Changing a nanobody against ribosomal protein uL23

The target is large ribosomal subunit protein uL23 from the Microgenomates group: MKLIPIVTEKSLKDAKAGRYTFTVLPGFNKAEIRKAVEGMFKVHVTGIATMNYRGGTKRNFRGQIRSKAASKKAIVTLAKDEKIDLFEEKKK

The starting nanobody, numbered sequentially along its chain: QVQLQESGGGLVQPGGSLRLSCTASESFSHIIYIGWYRQISGKERELVARIRISTGSTDYSDSVKGRFTITRDNTKNTVYLQMNSLKRGDTAVYYCNAVIYRDGAYSQIWGQGTQVTVSS

Predicted complex (target, then binder):
């Protein structure tokens, strides 16, 4: 499973409150996403919300076909004082 | 993609020792965590030991603390699991696992697993 951290002003505020936002493939359910996050980061997920976004195809102004893959957004809430360094992956 | 290749499994007597190796196909520069899980027959896969590459911090399951030691050799892109004082309950397939961060995404990579059998 691939977890893409979403980096926005809102998601950064949410992360300070223990809520972490990822894009995942739409085929994964809440239980699978929870298990992946807990396994990858050794944290405890106390809450999870998902939103589905449909994919499709669009044509650009040059007539080239562009596809947009379907995706799912997941917002996971961690146990108190647990953190994921999503935006702090350091130059070390 | 990063690939993991395991070695060192086998048959050993209770009280014996065994050393597992896991070699990554490239340097650890994109690896966040690397370590070992095991699957005991009839049970779910469980964490055994792992290292956070950036800090060197290690985590062990309670069932192996004091008996197993995870170490790394960055020059060989390899982690080792030294398993001492082995018990029959340690019989399992041991999987190398890495958490990587690359191209804006976290993902997990698994080895194929190596069998460790503790039997007299």
């Amino acid at each position: 499973m691939k977890l893409i951290p979403i980096v926005t002003e809102k998601s950064l505020k949410d992360a300070k409150a223990g809520r972490y936002t990822f894009t995942v493939l739409p085929g994964f359910n809440k239980a699978e996403i929870r298990k992946a996050v807990e396994g990858m980061f050794k944290v405890h997920v106390t809450g999870i919300a998902t939103m589905n976004y449909r994919g499709g195809t669009k044509r650009n102004f040059r007539g080239q076909i562009r596809s947009k893959a379907a995706s799912k957004k997941a917002i996971v809430t961690l146990a108190k004082d647990e953190k994921i360094d999503l935006f702090e992956e350091k130059k070390k | 993609q990063v690939q993991l290749q395991e070695s060192g499994g086998g048959l050993v007597q209770p009280g014996g020792s065994l050393r597992l190796s896991c070699t990554a196909s490239e340097s650890f520069s994109h690896i966040i965590y690397i370590g070992w899980y095991r699957q005991i027959s009839g049970k779910e896969r469980e964490l055994v030991a792992r290292i956070r590459i950036s800090t060197g911090s290690t985590d062990y399951s309670d069932s192996v603390k004091g008996r197993f030691t995870i170490t790394r050799d960055n020059t060989k892109n390899t982690v080792y699991l030294q398993m001492n004082s082995l018990k029959r309950g340690d019989t399992a397939v041991y999987y190398c696992n890495a958490v990587i961060y690359r191209d804006g995404a976290y993902s997990q990579i698994w080895g194929q697993g190596t069998q460790v059998t503790v039997s007299s």

The structures are computed rather than measured, so every effect on binding is a prediction.

Should I expect Y101G, Y106W and S107A, all in the binder's CDR3, to boost binding?

Result: No, a large decline is predicted. Originally, Y101 rests on target P5 and S107 on target K2. Y106 pairs its backbone with target L3, packs against P5, F41 and L86, and hydrogen-bonds to the D85 backbone. The mutant has no reliable pose; losing one ring while enlarging another may spoil the fit.

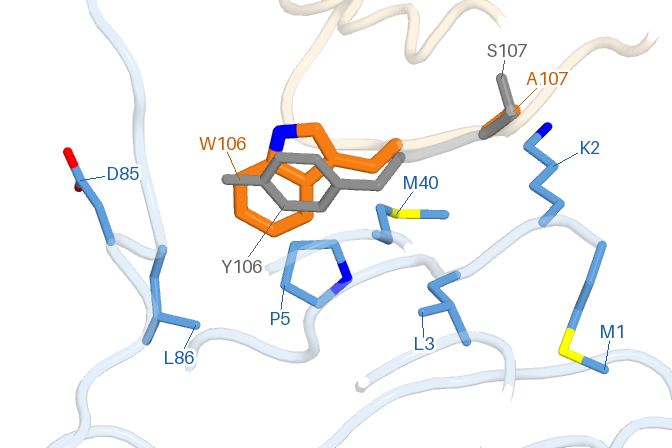
Y106W and S107A near target K2, L3, P5 and L86, with old side chains gray, new ones orange and target residues blue. Dashes in these pictures mark polar contacts in a single prediction; the description keeps to bonds found in a majority of the models.

Do R50G in CDR2 and Y101D make a better or a worse binder?

Result: A much worse one, by prediction. R50 normally hydrogen-bonds to the target's M40 backbone and lies against K42. Glycine has no side chain for either job, and aspartate is a poor partner for nonpolar P5. The mutant cannot be placed confidently.

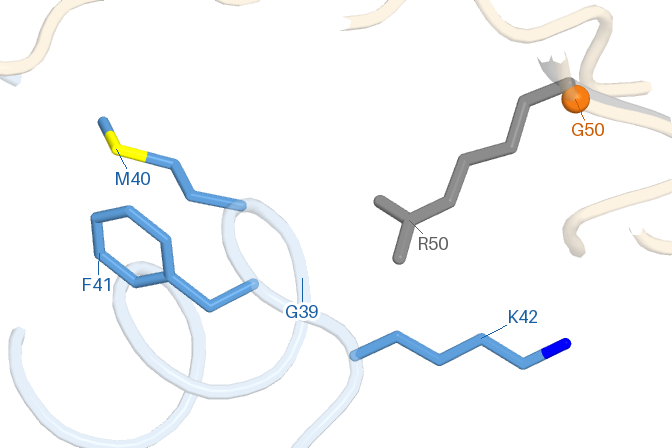
R50G, overlaid on the earlier pose, near target G39, M40, F41 and K42.

Would a mutant with D59A in CDR2 and S107I bind less well than the incumbent?

Result: Yes, far less well in the model. Alanine cannot keep D59's salt bridge to target K42, and isoleucine puts a branched, greasy group where serine meets target K2. With no dependable pose, either could be responsible.

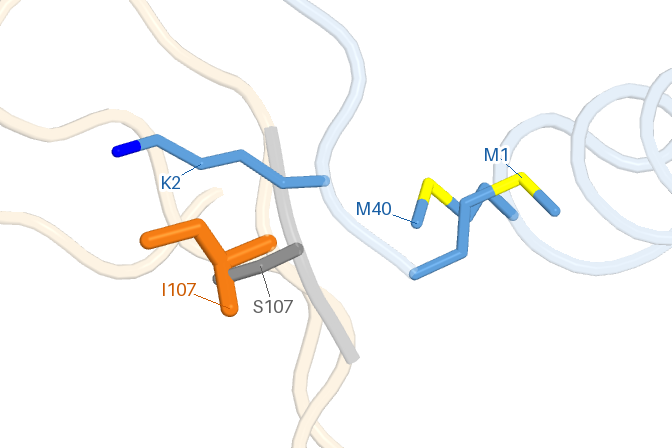
S107I beside target M1, K2 and M40.

Does the mutant with R52Y in CDR2 and Y106L lose or gain affinity?

Result: It loses a great deal of predicted affinity, and its placement is uncertain. Tyrosine lacks the charge behind R52's salt bridge to target D85. Leucine stays hydrophobic but may not cover target P5, F41 and L86 as a flat ring does.

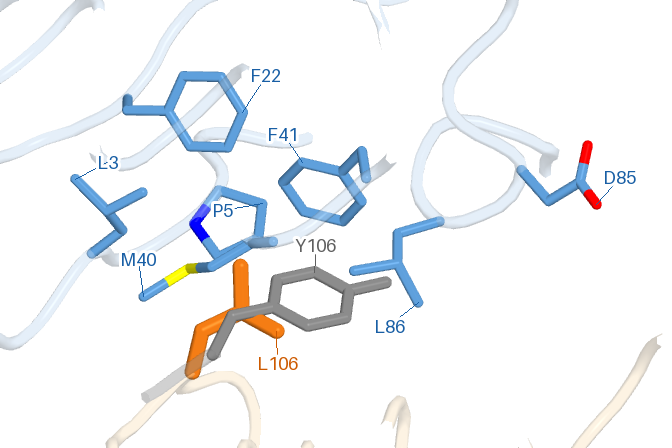
Y106L among target L3, P5, F41, D85 and L86.

Is Y33I in CDR1, paired with Y106F, an upgrade?

Result: No, a predicted downgrade. Y33 only grazes target M40 and F41, and phenylalanine keeps the ring at 106 while shedding its hydroxyl. The mutant lacks a trustworthy pose, and these modest contact stakes do not explain why.

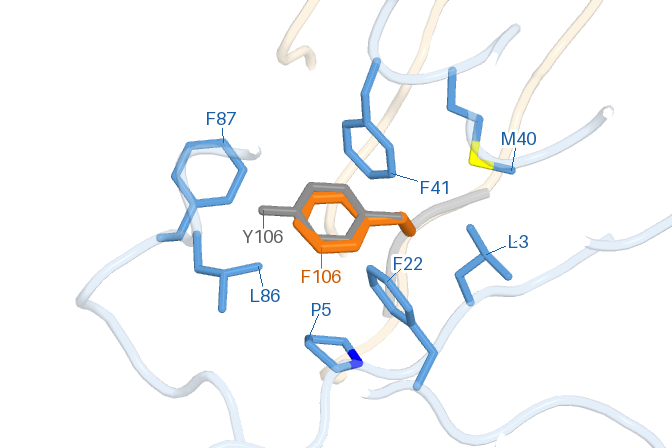
Y106F among target L3, P5, F41 and L86.

Should I expect V99N and Y106H, both in CDR3, to strengthen binding?

Result: No, expect a steep decline. V99 packs against target M40, and Y106 sits among nonpolar target side chains. Both replacements are more polar, which plausibly suits these surfaces poorly, and no convincing pose emerges.

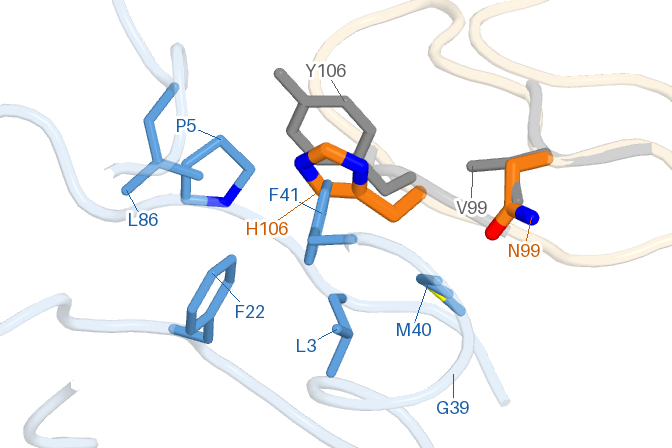
Y106H and V99N, overlaid on the earlier pose, near target P5, M40, F41 and L86.

Do Y106F and Q108M in CDR3 turn this into a better or a worse binder?

Result: A better binder, as modelled, and the new incumbent. F106 gives up the hydrogen bond to target D85 but keeps the L3 backbone pairing and the packing on P5, F41 and L86. Flexible, nonpolar M108 extends glutamine's contact with target M40 to G39, and binder R52 gains a salt bridge to target E89. The hydroxyl at 106 thus looks dispensable, casting suspicion on Y33I earlier.

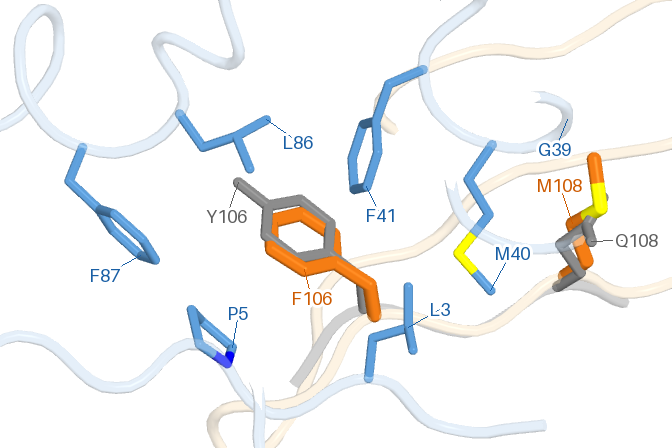
Y106F and Q108M near target L3, P5, G39, M40, F41 and L86.

Would a mutant with S54R in CDR2 and S107Y bind less well than the incumbent?

Result: Yes, it is predicted to bind less well. R54 turns a faint touch on target E89 into a salt bridge. Y107 packs on target K2, where serine only brushes M1, K2 and M40. Both look like gains, so the contacts leave the decline unexplained.

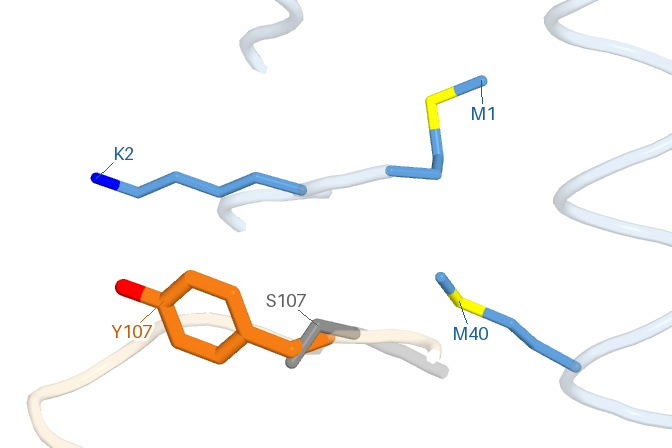
S107Y beside target M1, K2 and M40.

Does the R52A and F106H mutant lose or gain affinity?

Result: Its computed affinity falls sharply. Alanine cannot form R52's salt bridges with target D85 and E89, and histidine again brings a polar ring to the hydrophobic patch that F106 covers. The model settles on no clear pose.

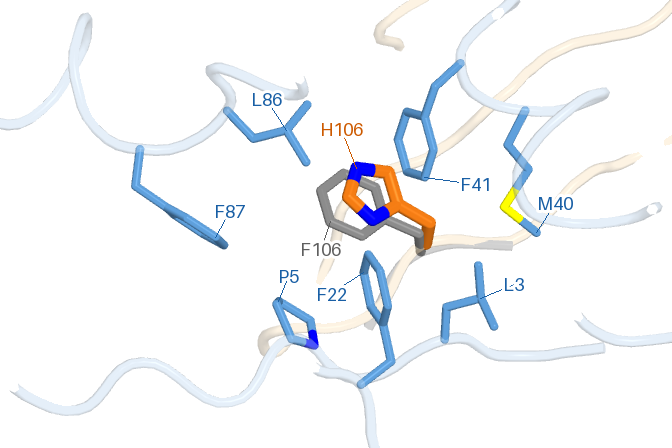
F106H, overlaid on the earlier pose, near target L3, P5, F41 and L86.

Is R50Y together with S54R an upgrade?

Result: Yes, a predicted upgrade, and both changes are carried forward. Y50 trades arginine's hydrogen bonds to the target's G39 and M40 backbone for packing on K42. R54, where serine barely reaches target E89, forms salt bridges with D85 and E88. Binder R52 also pairs with E88, and framework Y37 hydrogen-bonds to K42. Removing a positive charge near lysine while adding one near acids may explain the gain.

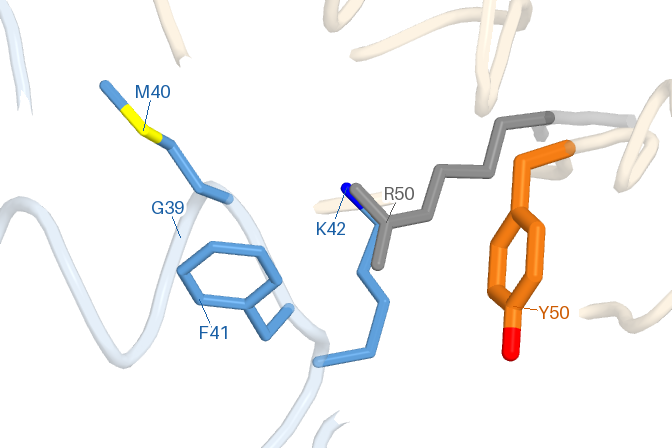
R50Y beside target G39, M40, F41 and K42.

Should I expect S29D and Y33A in CDR1, with Y50L, to boost binding?

Result: No, expect a large drop. L50 still packs on target K42, but A33 loses the contact that Y33 now makes with that lysine. D29 loses serine's faint touch on target K91, and binder R52 no longer bridges to target E88. Stripping both rings from around K42 is a plausible cause.

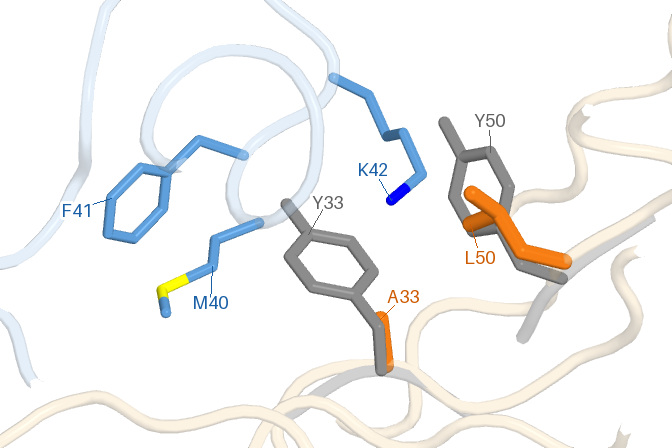
Y50L and Y33A near target M40, F41 and K42.

Do I32K in CDR1, with N97S and M108H in CDR3, make a better or a worse binder?

Result: A worse binder, according to the prediction. K32 just reaches target E88, where isoleucine has no steady contact, and position 97 has no lasting contact either way. H108 keeps target M40 but loses G39, and binder R52's bridge to E88 disappears. The light new touch apparently does not offset these losses.

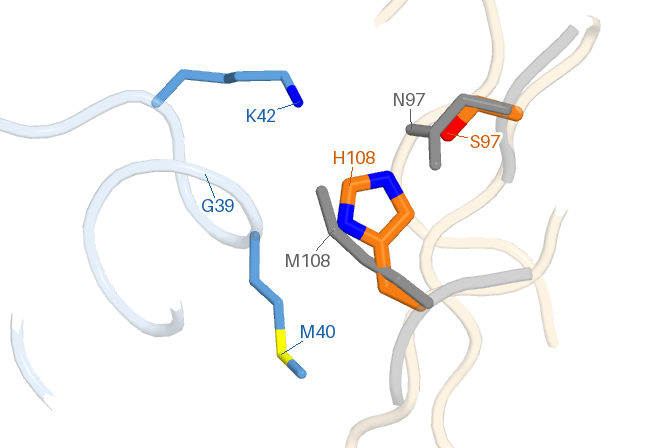
M108H and N97S near target G39, M40 and K42.

Would the Y50E, Y101L and M108W mutant bind less well than the incumbent?

Result: Yes, much less well by prediction, with no credible pose. The changes remove the rings lying on target K42 and P5 and put a rigid, bulky group where methionine meets G39 and M40. Glutamate could in principle pair with K42, but nothing here shows that it does.

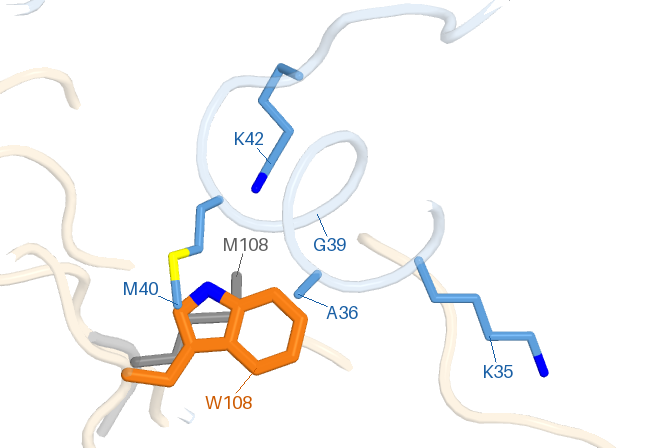
M108W near target K35, A36, G39, M40 and K42.

Does the S29N and F106G mutant lose or gain affinity?

Result: It loses heavily in the model and cannot be positioned reliably. S29 merely skims target K91, whereas F106 packs on target P5 and F41 and pairs with the L3 backbone. Glycine removes the ring and may loosen the loop, making it the likelier cause.

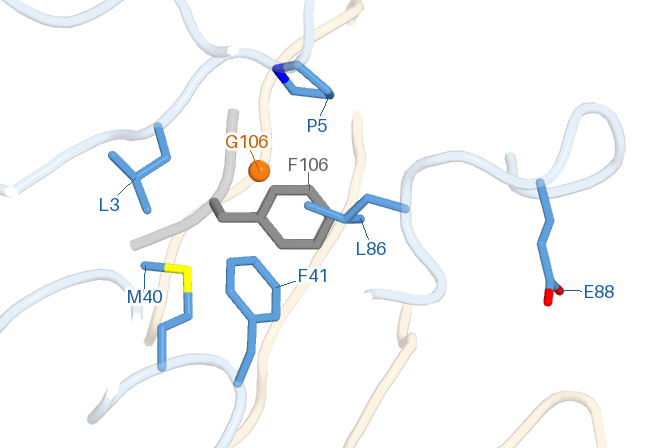
F106G near target L3, P5, F41 and L86.

Is the combination of Y33I, Y101R and F106G an upgrade?

Result: No, a major predicted downgrade, without a well-defined pose. The incumbent sets Y33 against target K42, Y101 against P5, and F106 against P5 and F41. Replacing all these rings probably removes too much packing, though their shares cannot be separated.

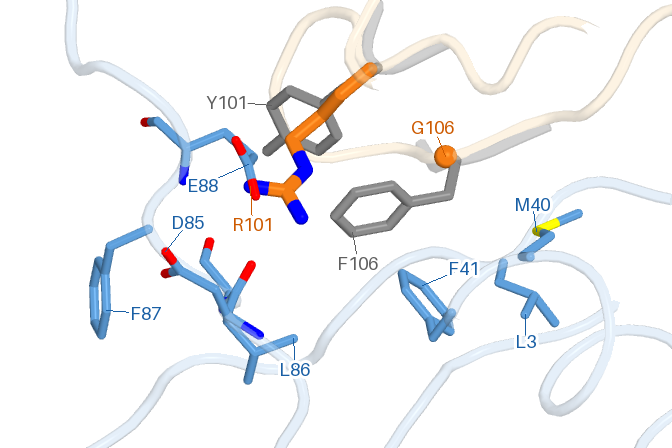
F106G and Y101R, overlaid on the earlier pose, near target L3, M40, F41 and L86.

Should I expect Y33W and V99L, with G104S in CDR3, to boost binding?

Result: Yes, a boost is likely, and all three changes are kept. W33 retains tyrosine's packing on target K42, adds packing on M40 and hydrogen-bonds to the M40 backbone. The longer L99 reaches target F41 as well as M40. S104, like glycine, only brushes target L3, I4 and P5, while binder M108 loses G39. Fuller coverage of M40 and F41 probably accounts for the gain.

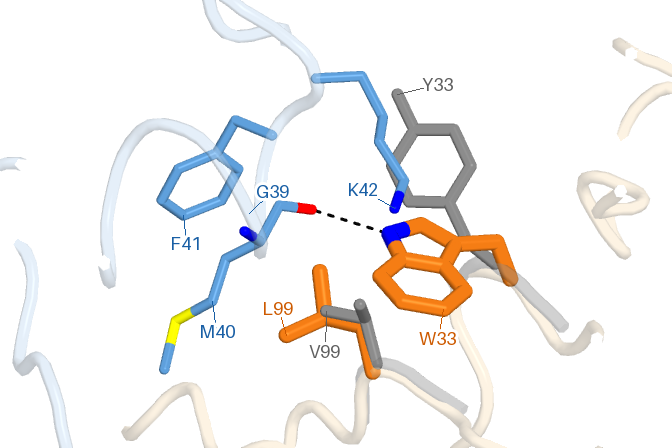
Y33W and V99L near target G39, M40, F41 and K42.

This last mutant is the best overall, with a confidently modelled interface and far better predicted binding than the start. It carries Y33W, R50Y, S54R, V99L, G104S, Y106F and Q108M: QVQLQESGGGLVQPGGSLRLSCTASESFSHIIWIGWYRQISGKERELVAYIRIRTGSTDYSDSVKGRFTITRDNTKNTVYLQMNSLKRGDTAVYYCNALIYRDSAFSMIWGQGTQVTVSS

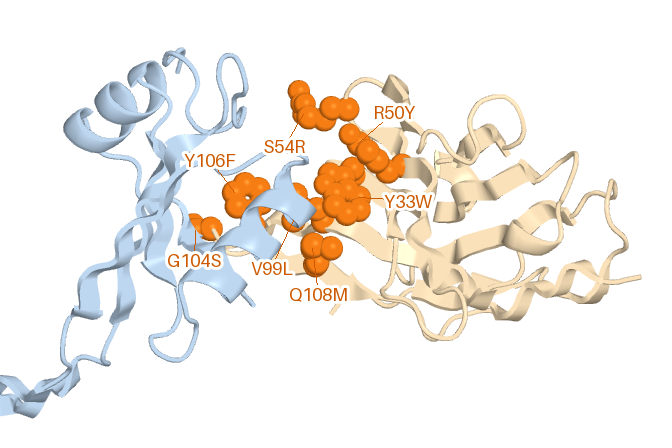
The final complex, with the target pale blue, the binder pale orange and side chains that differ from the start as orange spheres.

The predictions favor a binder that covers the target's nonpolar P5, M40, F41 and L86 with hydrophobic side chains. In CDR3, that means phenylalanine at 106, its backbone paired with target L3, tyrosine at 101, leucine at 99 and methionine at 108, with A105 resting on target K2. Around target K42 they favor aromatic binder residues: W33, which also bonds to the M40 backbone, Y50 for packing and Y37 for a hydrogen bond. Arginines at 52 and 54 suit the target's acidic D85, E88 and E89 in earlier models, although those salt bridges are not among the final design's main contacts.

The predictions argue against glycine, histidine, leucine or tryptophan at 106, losing the ring at 33 or 101, replacing R52, and bulky residues at 107. Every mutant combines changes, so these preferences are inferred from combinations.